# Fitting a Minibinder to an ArsR Family Regulator

The starting design was a 63-residue minibinder that laid two helices and their connecting loop against a putative transcriptional regulator of the ArsR family.

Target sequence: MVVDQLRRSLSDDETDRLFQALADATRRDIVARVTAGEYSVSGLAALYTMSFAAVQKHVAVLERASLVTKEKRGREQIVRGNHEGLQKARHLLDQLELIWRQRASRIADILAEDDERDLP

Starting design: MKKSKKELKEEFNTLSEEARESINEYIDEAEESDDPKAVVKAIGKMIDAMKEFDKKFEELLES

Computed backbone of the complex, before any changes:
């Protein structure tokens, strides 16, 4: 409910793509690894005990959200963190915190008809 | 096992404060770091905390 409403409340496609990309724990781990160092798609597949195709699907979602870049080196696909996209993800943090605070405050108001509004 | 309005309010306030404390901690960690990995980690922890709050709040409303 709250998480679903947060996703629907995000105001632009870029922010929504960032949220969807990072809502999956495996994709978050992939981003962390490829930001610290370069990995081939086959290397990631071995690391997670996943098929090559399954890793490619995760990477595609991350690439659409601009969190990683993919580069051909010969026959291999090399995945790296995208610093510019990761800086934009900080903006997602700010938006999520704000929406969360607003929703929590509204629920508290509904539940506490006689109480003061001293929550954010 | 129907909860009173007072009990519902108290439990919501507890859930909300726990989530807020966790979220604030994760945001503070991300704000103090130049490392993009810290931002991704904070977002993940925040999303997980919001999912847990949503689950607990739905359970609270079903009472």
């Amino acid at each position: 409910m709250v998480v679903d409403q947060l996703r629907r409340s995000l105001s632009d496609d870029e922010t929504d793509r960032l949220f969807q990309a990072l809502a999956d724990a495996t994709r978050r781990d992939i981003v962390a690894r490829v930001t610290a160092g370069e990995y081939s798609v086959s290397g990631l597949a071995a690391l997670y005990t996943m098929s090559f195709a399954a890793v490619q699907k995760h990477v595609a979602v991350l690439e659409r959200a601009s969190l990683v870049t993919k580069e051909k080196r010969g026959r291999e696909q090399i995945v790296r963190g995208n610093h510019e996209g990761l800086q934009k993800a900080r903006h997602l943090l700010d938006q999520l915190e704000l929406i969360w605070r607003q929703r929590a405050s509204r629920i508290a108001d509904i539940l506490a008809e006689d109480d003061e509004r001293d929550l954010p | 096992m129907k909860k009173s309005k007072k009990e519902l309010k108290e439990e919501f306030n507890t859930l909300s404060e726990e989530a807020r404390e966790s979220i604030n901690e994760y945001i503070d960690e991300a704000e103090e770091s130049d490392d993009p990995k810290a931002v991704v980690k904070a977002i993940g922890k925040m999303i997980d905390a919001m999912k847990e709050f949503d689950k607990k709040f739905e359970e609270l409303l079903e009472s």

All structures and changes in binding were predicted computationally, and none was confirmed by measurement.

Binder helix 2 set V39, V40, I43, M46, I47 and M50 against a largely hydrophobic surface that included target F19, L22, L93 and L96. Helix 1 ran from target L111 past target W100 to target R90. Below, residues belong to the binder unless marked as the target's.

## 1. V39G+M46L

The computed verdict on V39G+M46L was detrimental. In helix 2, V39 had rested on target A89 and R90, and M46 on target L96. The variant could not be placed reliably. Glycine removes packing and loosens helices, while leucine has less reach than methionine, so either could have been responsible.

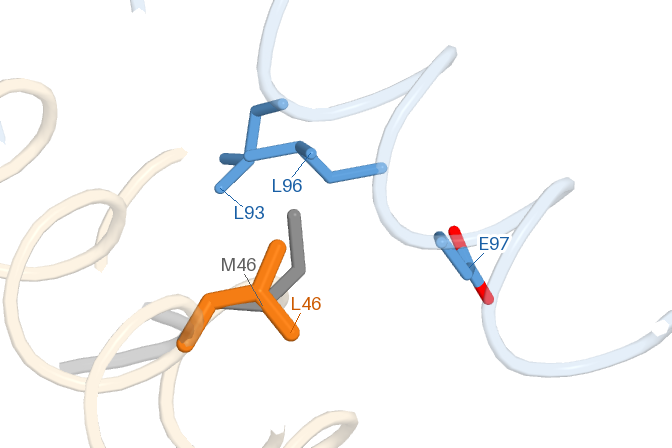
M46L near target L93, L96 and E97, with the old side chain gray, the new one orange and target residues blue. Each close-up shows one of several predicted models, with close polar atoms joined by dashes; some don't hold up in repeat predictions, and the text doesn't count them.

## 2. M46D

With M46D, the binder was predicted to grip the target worse. No dependable bound structure emerged, but this lone replacement put a short, charged side chain where methionine had covered target L96. The cost of burying a carboxylate was a likely cause.

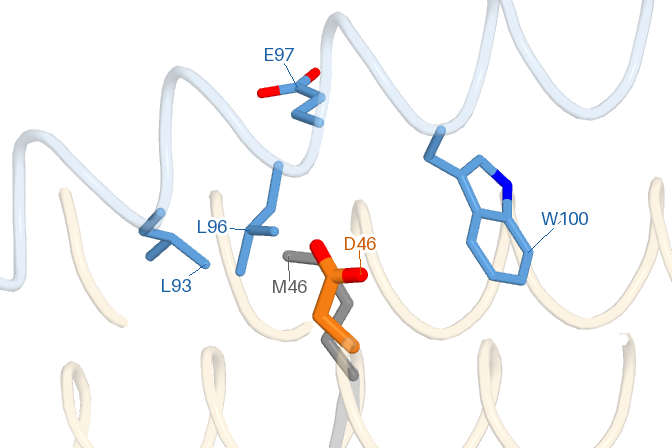
M46D beside target L93, L96, E97 and W100.

## 3. I43T+D54L

For this binder, I43T+D54L was expected to hinder binding. In helix 2, I43 had nestled among target L22, A89, L92 and L93, and D54 had met target V2. The new arrangement was uncertain. Smaller, polar threonine plausibly suited that hydrophobic pocket poorly, though its effect was not isolated.

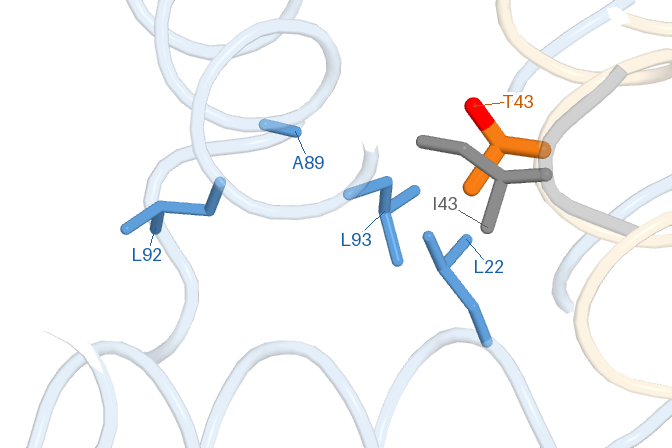
I43T among target L22, A89, L92 and L93.

## 4. F12I+A19D

Predicted affinity following F12I+A19D turned out essentially unchanged, and the starting design remained the running best. In helix 1, I12 kept target I107 but gave up phenylalanine's contacts with target A104 and L111. D19 lay against target W100, as alanine had. The lost packing was either tolerated or offset.

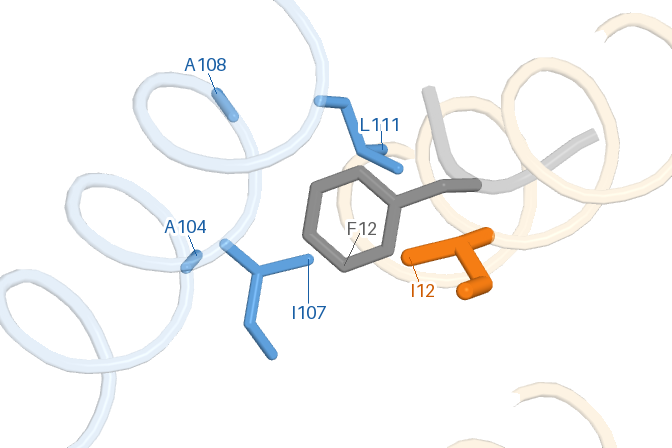
F12I facing target A104, I107, A108 and L111.

## 5. F12Y+N24R

The F12Y+N24R variant's affinity was estimated to be higher than that of the running best, and both replacements were kept. Y12 lay on target I107 and L111, though no longer on target A104. Farther along helix 1, N24 had grazed target E97 and R101, whereas R24 found no lasting partner. A49 gained target W100, and K9 lost its salt bridge to target D115. These contacts did not clearly explain the gain.

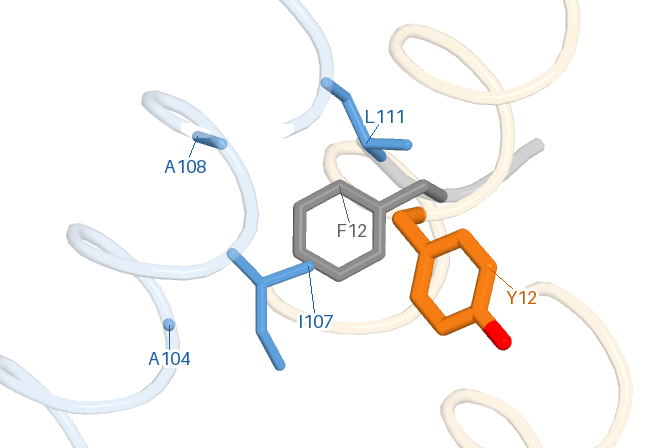
F12Y facing target A104, I107, A108 and L111.

## 6. I27L+D34S

I27L+D34S was computed to be strongly detrimental. I27 in helix 1 had only brushed target E97, as loop residue D34 had target R90. Such light contacts did not account for the loss, and the variant had no reliable placement to examine.

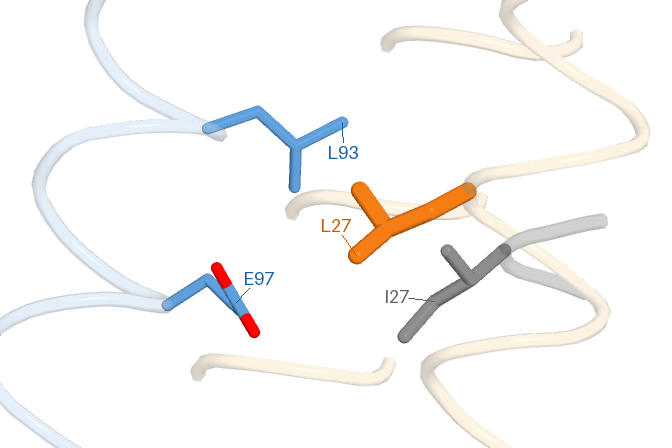
I27L near target L93 and E97.

## 7. V39I+F53K

With V39I+F53K, the modelled grip weakened. V39 had sat against target A89 and R90, and F53, later in helix 2, against target A104. The new contacts could not be assigned. Isoleucine may have crowded its site, or lysine may have substituted poorly for an aromatic face.

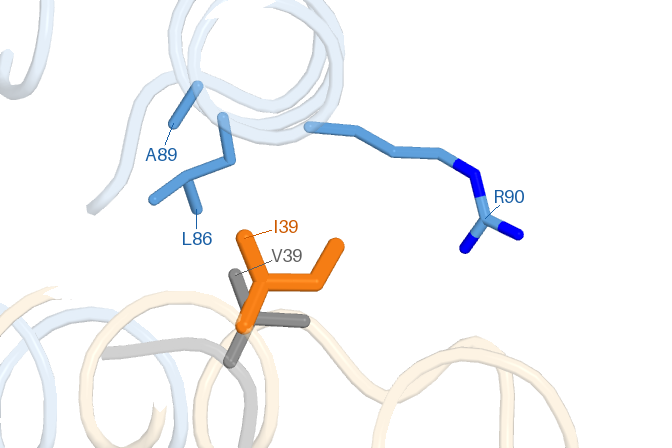
V39I beside target L86, A89 and R90.

## 8. R20Q

R20Q was predicted to help binding and was carried forward. Arginine in helix 1 had leaned on target W100; glutamine also reached target E97 and R101, hydrogen-bonding to the glutamate. Y12 gained a hydrogen bond to the backbone of target A104, while losses included K5's salt bridge to target D118. A neutral amide probably suited the neighbourhood of target R101 better than another positive charge.

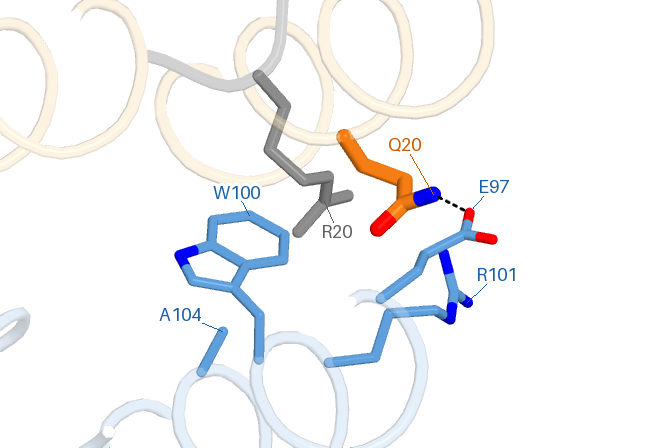
R20Q near target E97, W100, R101 and A104.

## 9. K37V+M50I

Computed affinity following K37V+M50I turned out higher, making this the running best. In the loop, V37 held target T35 but released target A32. I50 stayed on target W100 and exchanged target L6 for target V2. The K5 salt bridge returned, and Q20 lost its hydrogen bond. Compact, branched side chains may have packed with less loss of flexibility, but neither replacement could be credited alone.

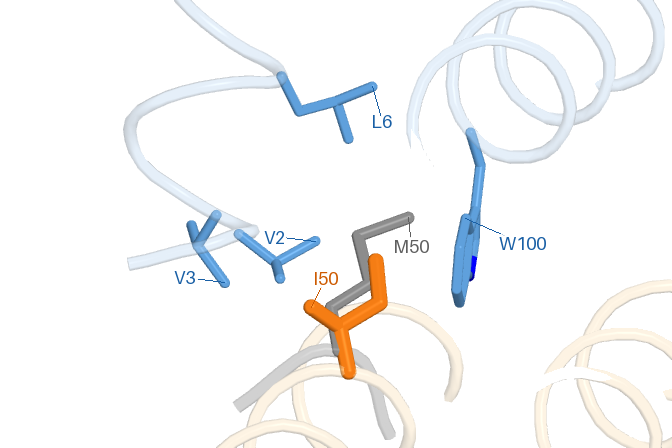
M50I among target V2, V3, L6 and W100.

## 10. L8K+P36Y+V40Q

The L8K+P36Y+V40Q variant's affinity was estimated to be far below that of the running best. L8 in helix 1 had skimmed target L111, loop residue P36 had met target T35 and H83, and V40 had fitted against target L22, R28 and V31. No trustworthy complex emerged. A reshaped loop or a buried polar amide was a plausible cause.

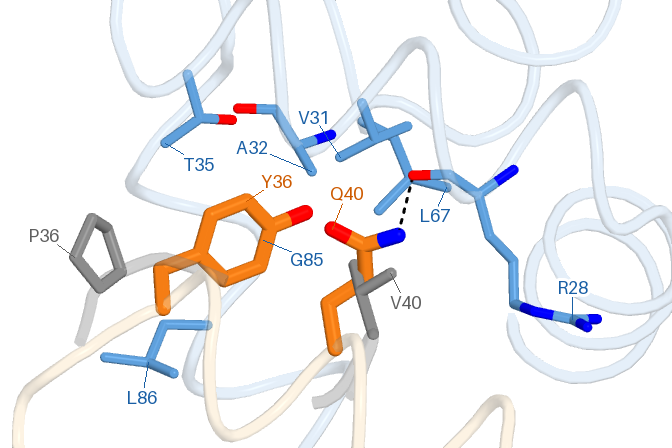
P36Y and V40Q near target R28, V31, A32, T35 and L86.

## 11. V40M+E58F

The predicted verdict on V40M+E58F was strongly detrimental. M40 kept target L22 and V31 but traded target R28 for target L86, and neighbouring V39 lost target A89 and L93. Late in helix 2, E58 had grazed target M1, while F58 made no sustained contact. The longer methionine may have disturbed a snug fit, although phenylalanine could also have contributed.

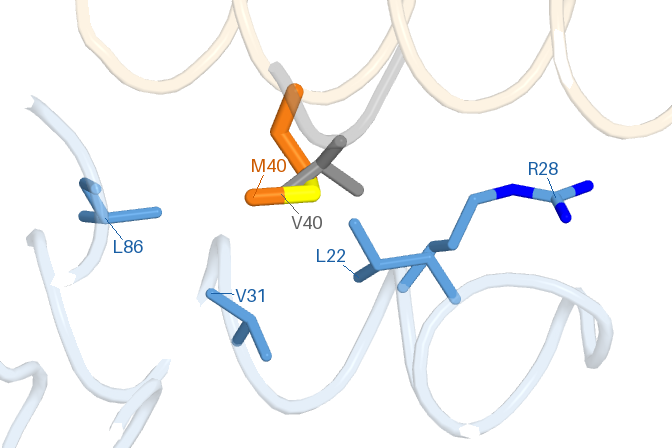
V40M among target L22, R28, V31 and L86.

## 12. V39P+F53W

With V39P+F53W, the binder was predicted to grip better, and both replacements were retained. P39 kept target A89 and R90 but left target L93, which M46 picked up. W53 extended phenylalanine's contact with target W100 to target A104. Proline often suits a helix's first turn, and tryptophan offers a broader face; either may have outweighed the loss of R24's salt bridge to target D94.

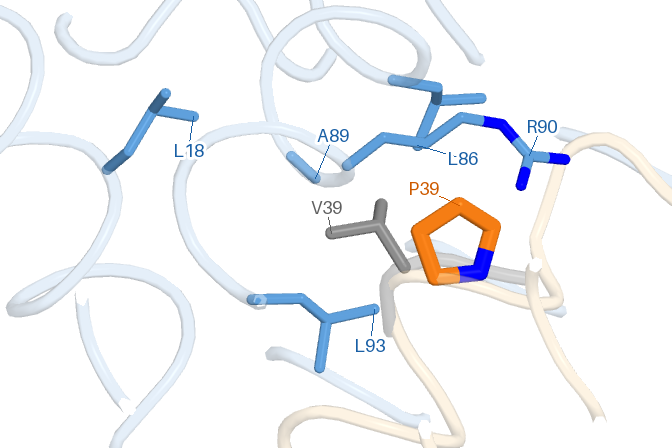
V39P beside target L86, A89, R90 and L93.

## 13. K5R+K51E+D54S

K5R+K51E+D54S was modelled as roughly binding-neutral and was not kept. Early in helix 1, R5 formed a salt bridge with target D114, whose backbone lysine had hydrogen-bonded. Position 51 shifted from target V3 to target V2, which S54 now scarcely reached. These edge positions apparently tolerated other polar side chains.

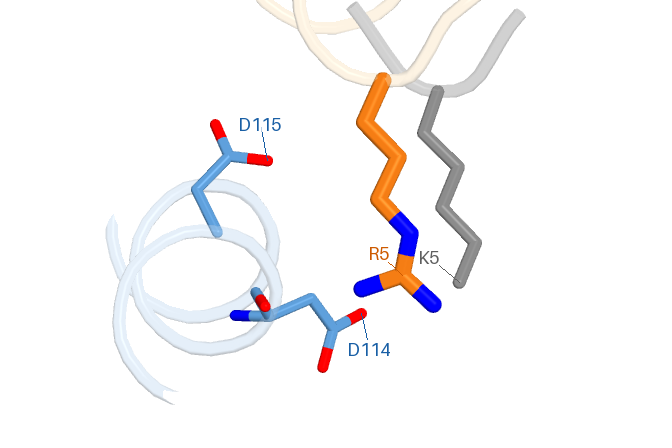
K5R near target D114 and D115.

## 14. A30G+D35E+D54I

Predicted affinity following A30G+D35E+D54I turned out much lower. The A30 backbone had hydrogen-bonded to target R90, which loop residue D35 touched lightly, and D54 had rested on target V2. The variant's placement was unresolved. Glycine may have loosened the end of helix 1, though the other replacements could not be excluded.

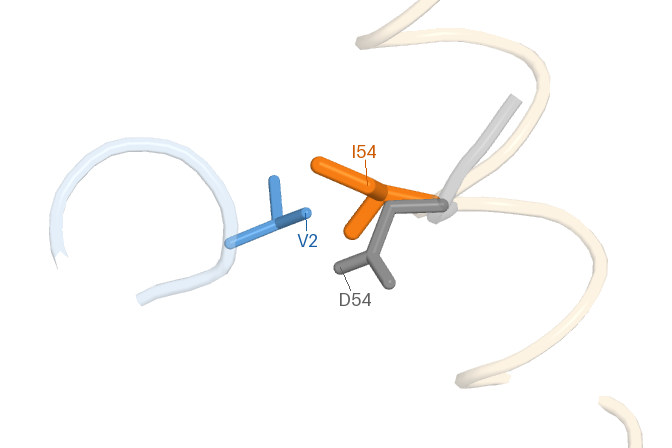
D54I beside target V2, with the variant laid onto the earlier design's pose.

## 15. K5Y+V37H

The K5Y+V37H variant's estimated affinity was far lower than that of the running best. Y5 lay against target D114 without lysine's hydrogen bond. H37 kept target A32 but moved from target T35 to target V31, and the S33 backbone lost a hydrogen bond to target R90. Those losses may have outweighed a restored salt bridge between K9 and target D115.

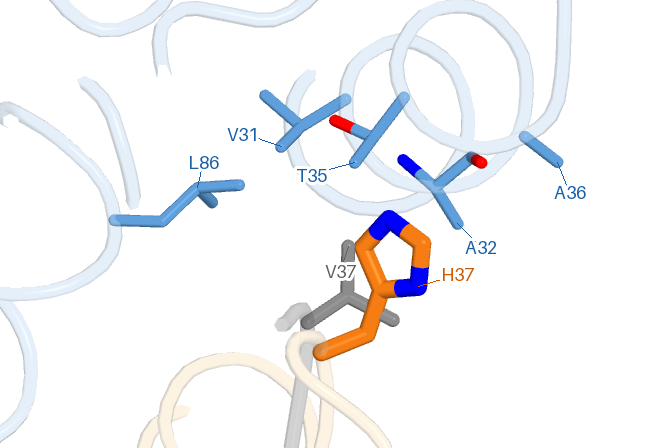
V37H near target V31, A32, T35 and L86.

## 16. A19T+I23L+I47L

A19T+I23L+I47L was computed to be beneficial and became the running best. In helix 1, T19 and L23 stayed on target W100, although position 23 left target E97. L47 retained target F19 and A23 and added target L96. I50 also reached that leucine, and S16 joined the contacts with target W100. Together, these modest changes of shape probably improved hydrophobic packing.

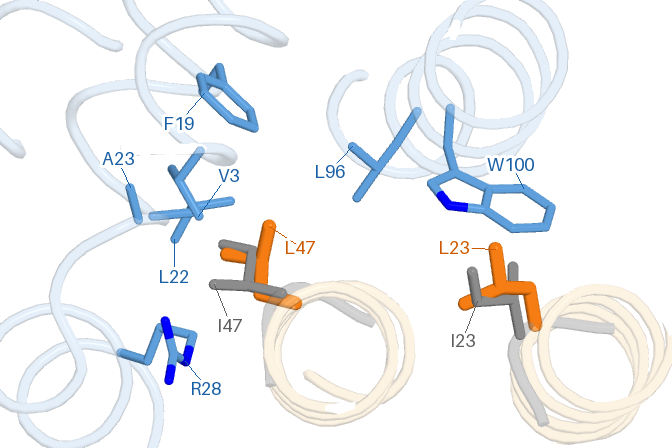
I47L and I23L near target F19, A23, L96 and W100.

## 17. S33L

With S33L, the predicted grip was far worse. Serine in the loop had only brushed target R90, and leucine found no stable partner. However, the A30 backbone lost its hydrogen bond to target R90, S16 left target W100, and M46 left target L93. The bulky replacement probably acted indirectly by altering the loop.

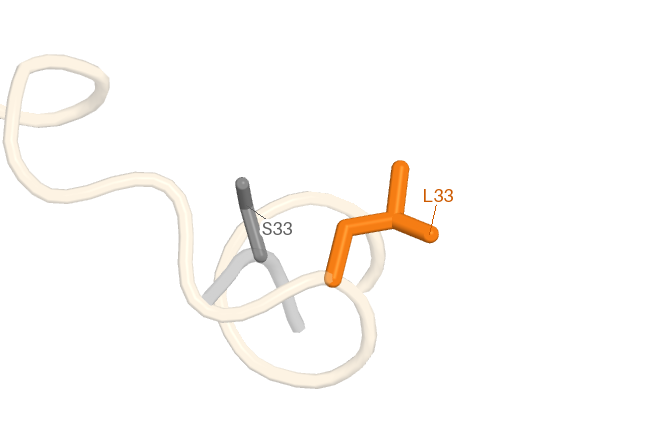
S33L, with no target residue close enough to be drawn.

## What the predictions favor

The best design overall was design 16, predicted to bind far better than the start. It carried F12Y+A19T+R20Q+I23L+N24R+K37V+V39P+I47L+M50I+F53W.

Final design: MKKSKKELKEEYNTLSEETQESLREYIDEAEESDDPVAPVKAIGKMLDAIKEWDKKFEELLES

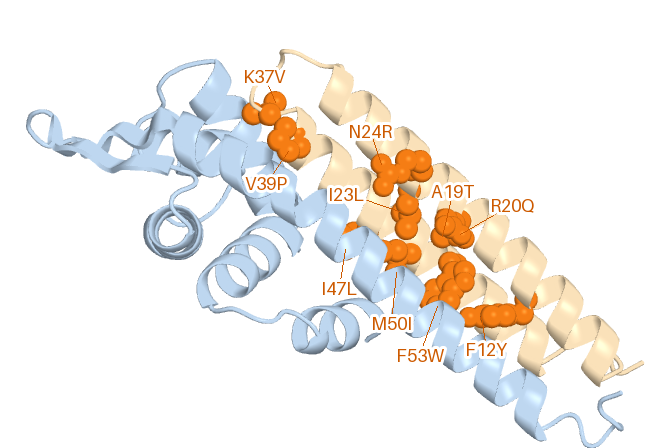
The final complex, with the target pale blue, the binder pale orange and side chains that differ from the start as orange spheres.

The predictions favored a hydrophobic helix 2, with V40, I43, M46, L47 and I50 covering the surface around target F19, L22, L93 and L96. Target W100 was surrounded by S16, T19, neutral Q20, aliphatic L23 and I50, and aromatic W53, while Y12 spanned the patch from target A104 to target L111. Around the turn, compact P36, V37 and P39 and a small S33 accompanied the A30 backbone hydrogen bond to target R90. R24 ultimately paired with target D94 and E97.

The clearest choices to avoid, each tested alone, were aspartate at position 46, leucine at 33 and arginine rather than glutamine at 20. Combined replacements argued more tentatively against longer side chains at 40, a polar one at 43, bulky rings at 36 or 37, and glycine at 30 or 39.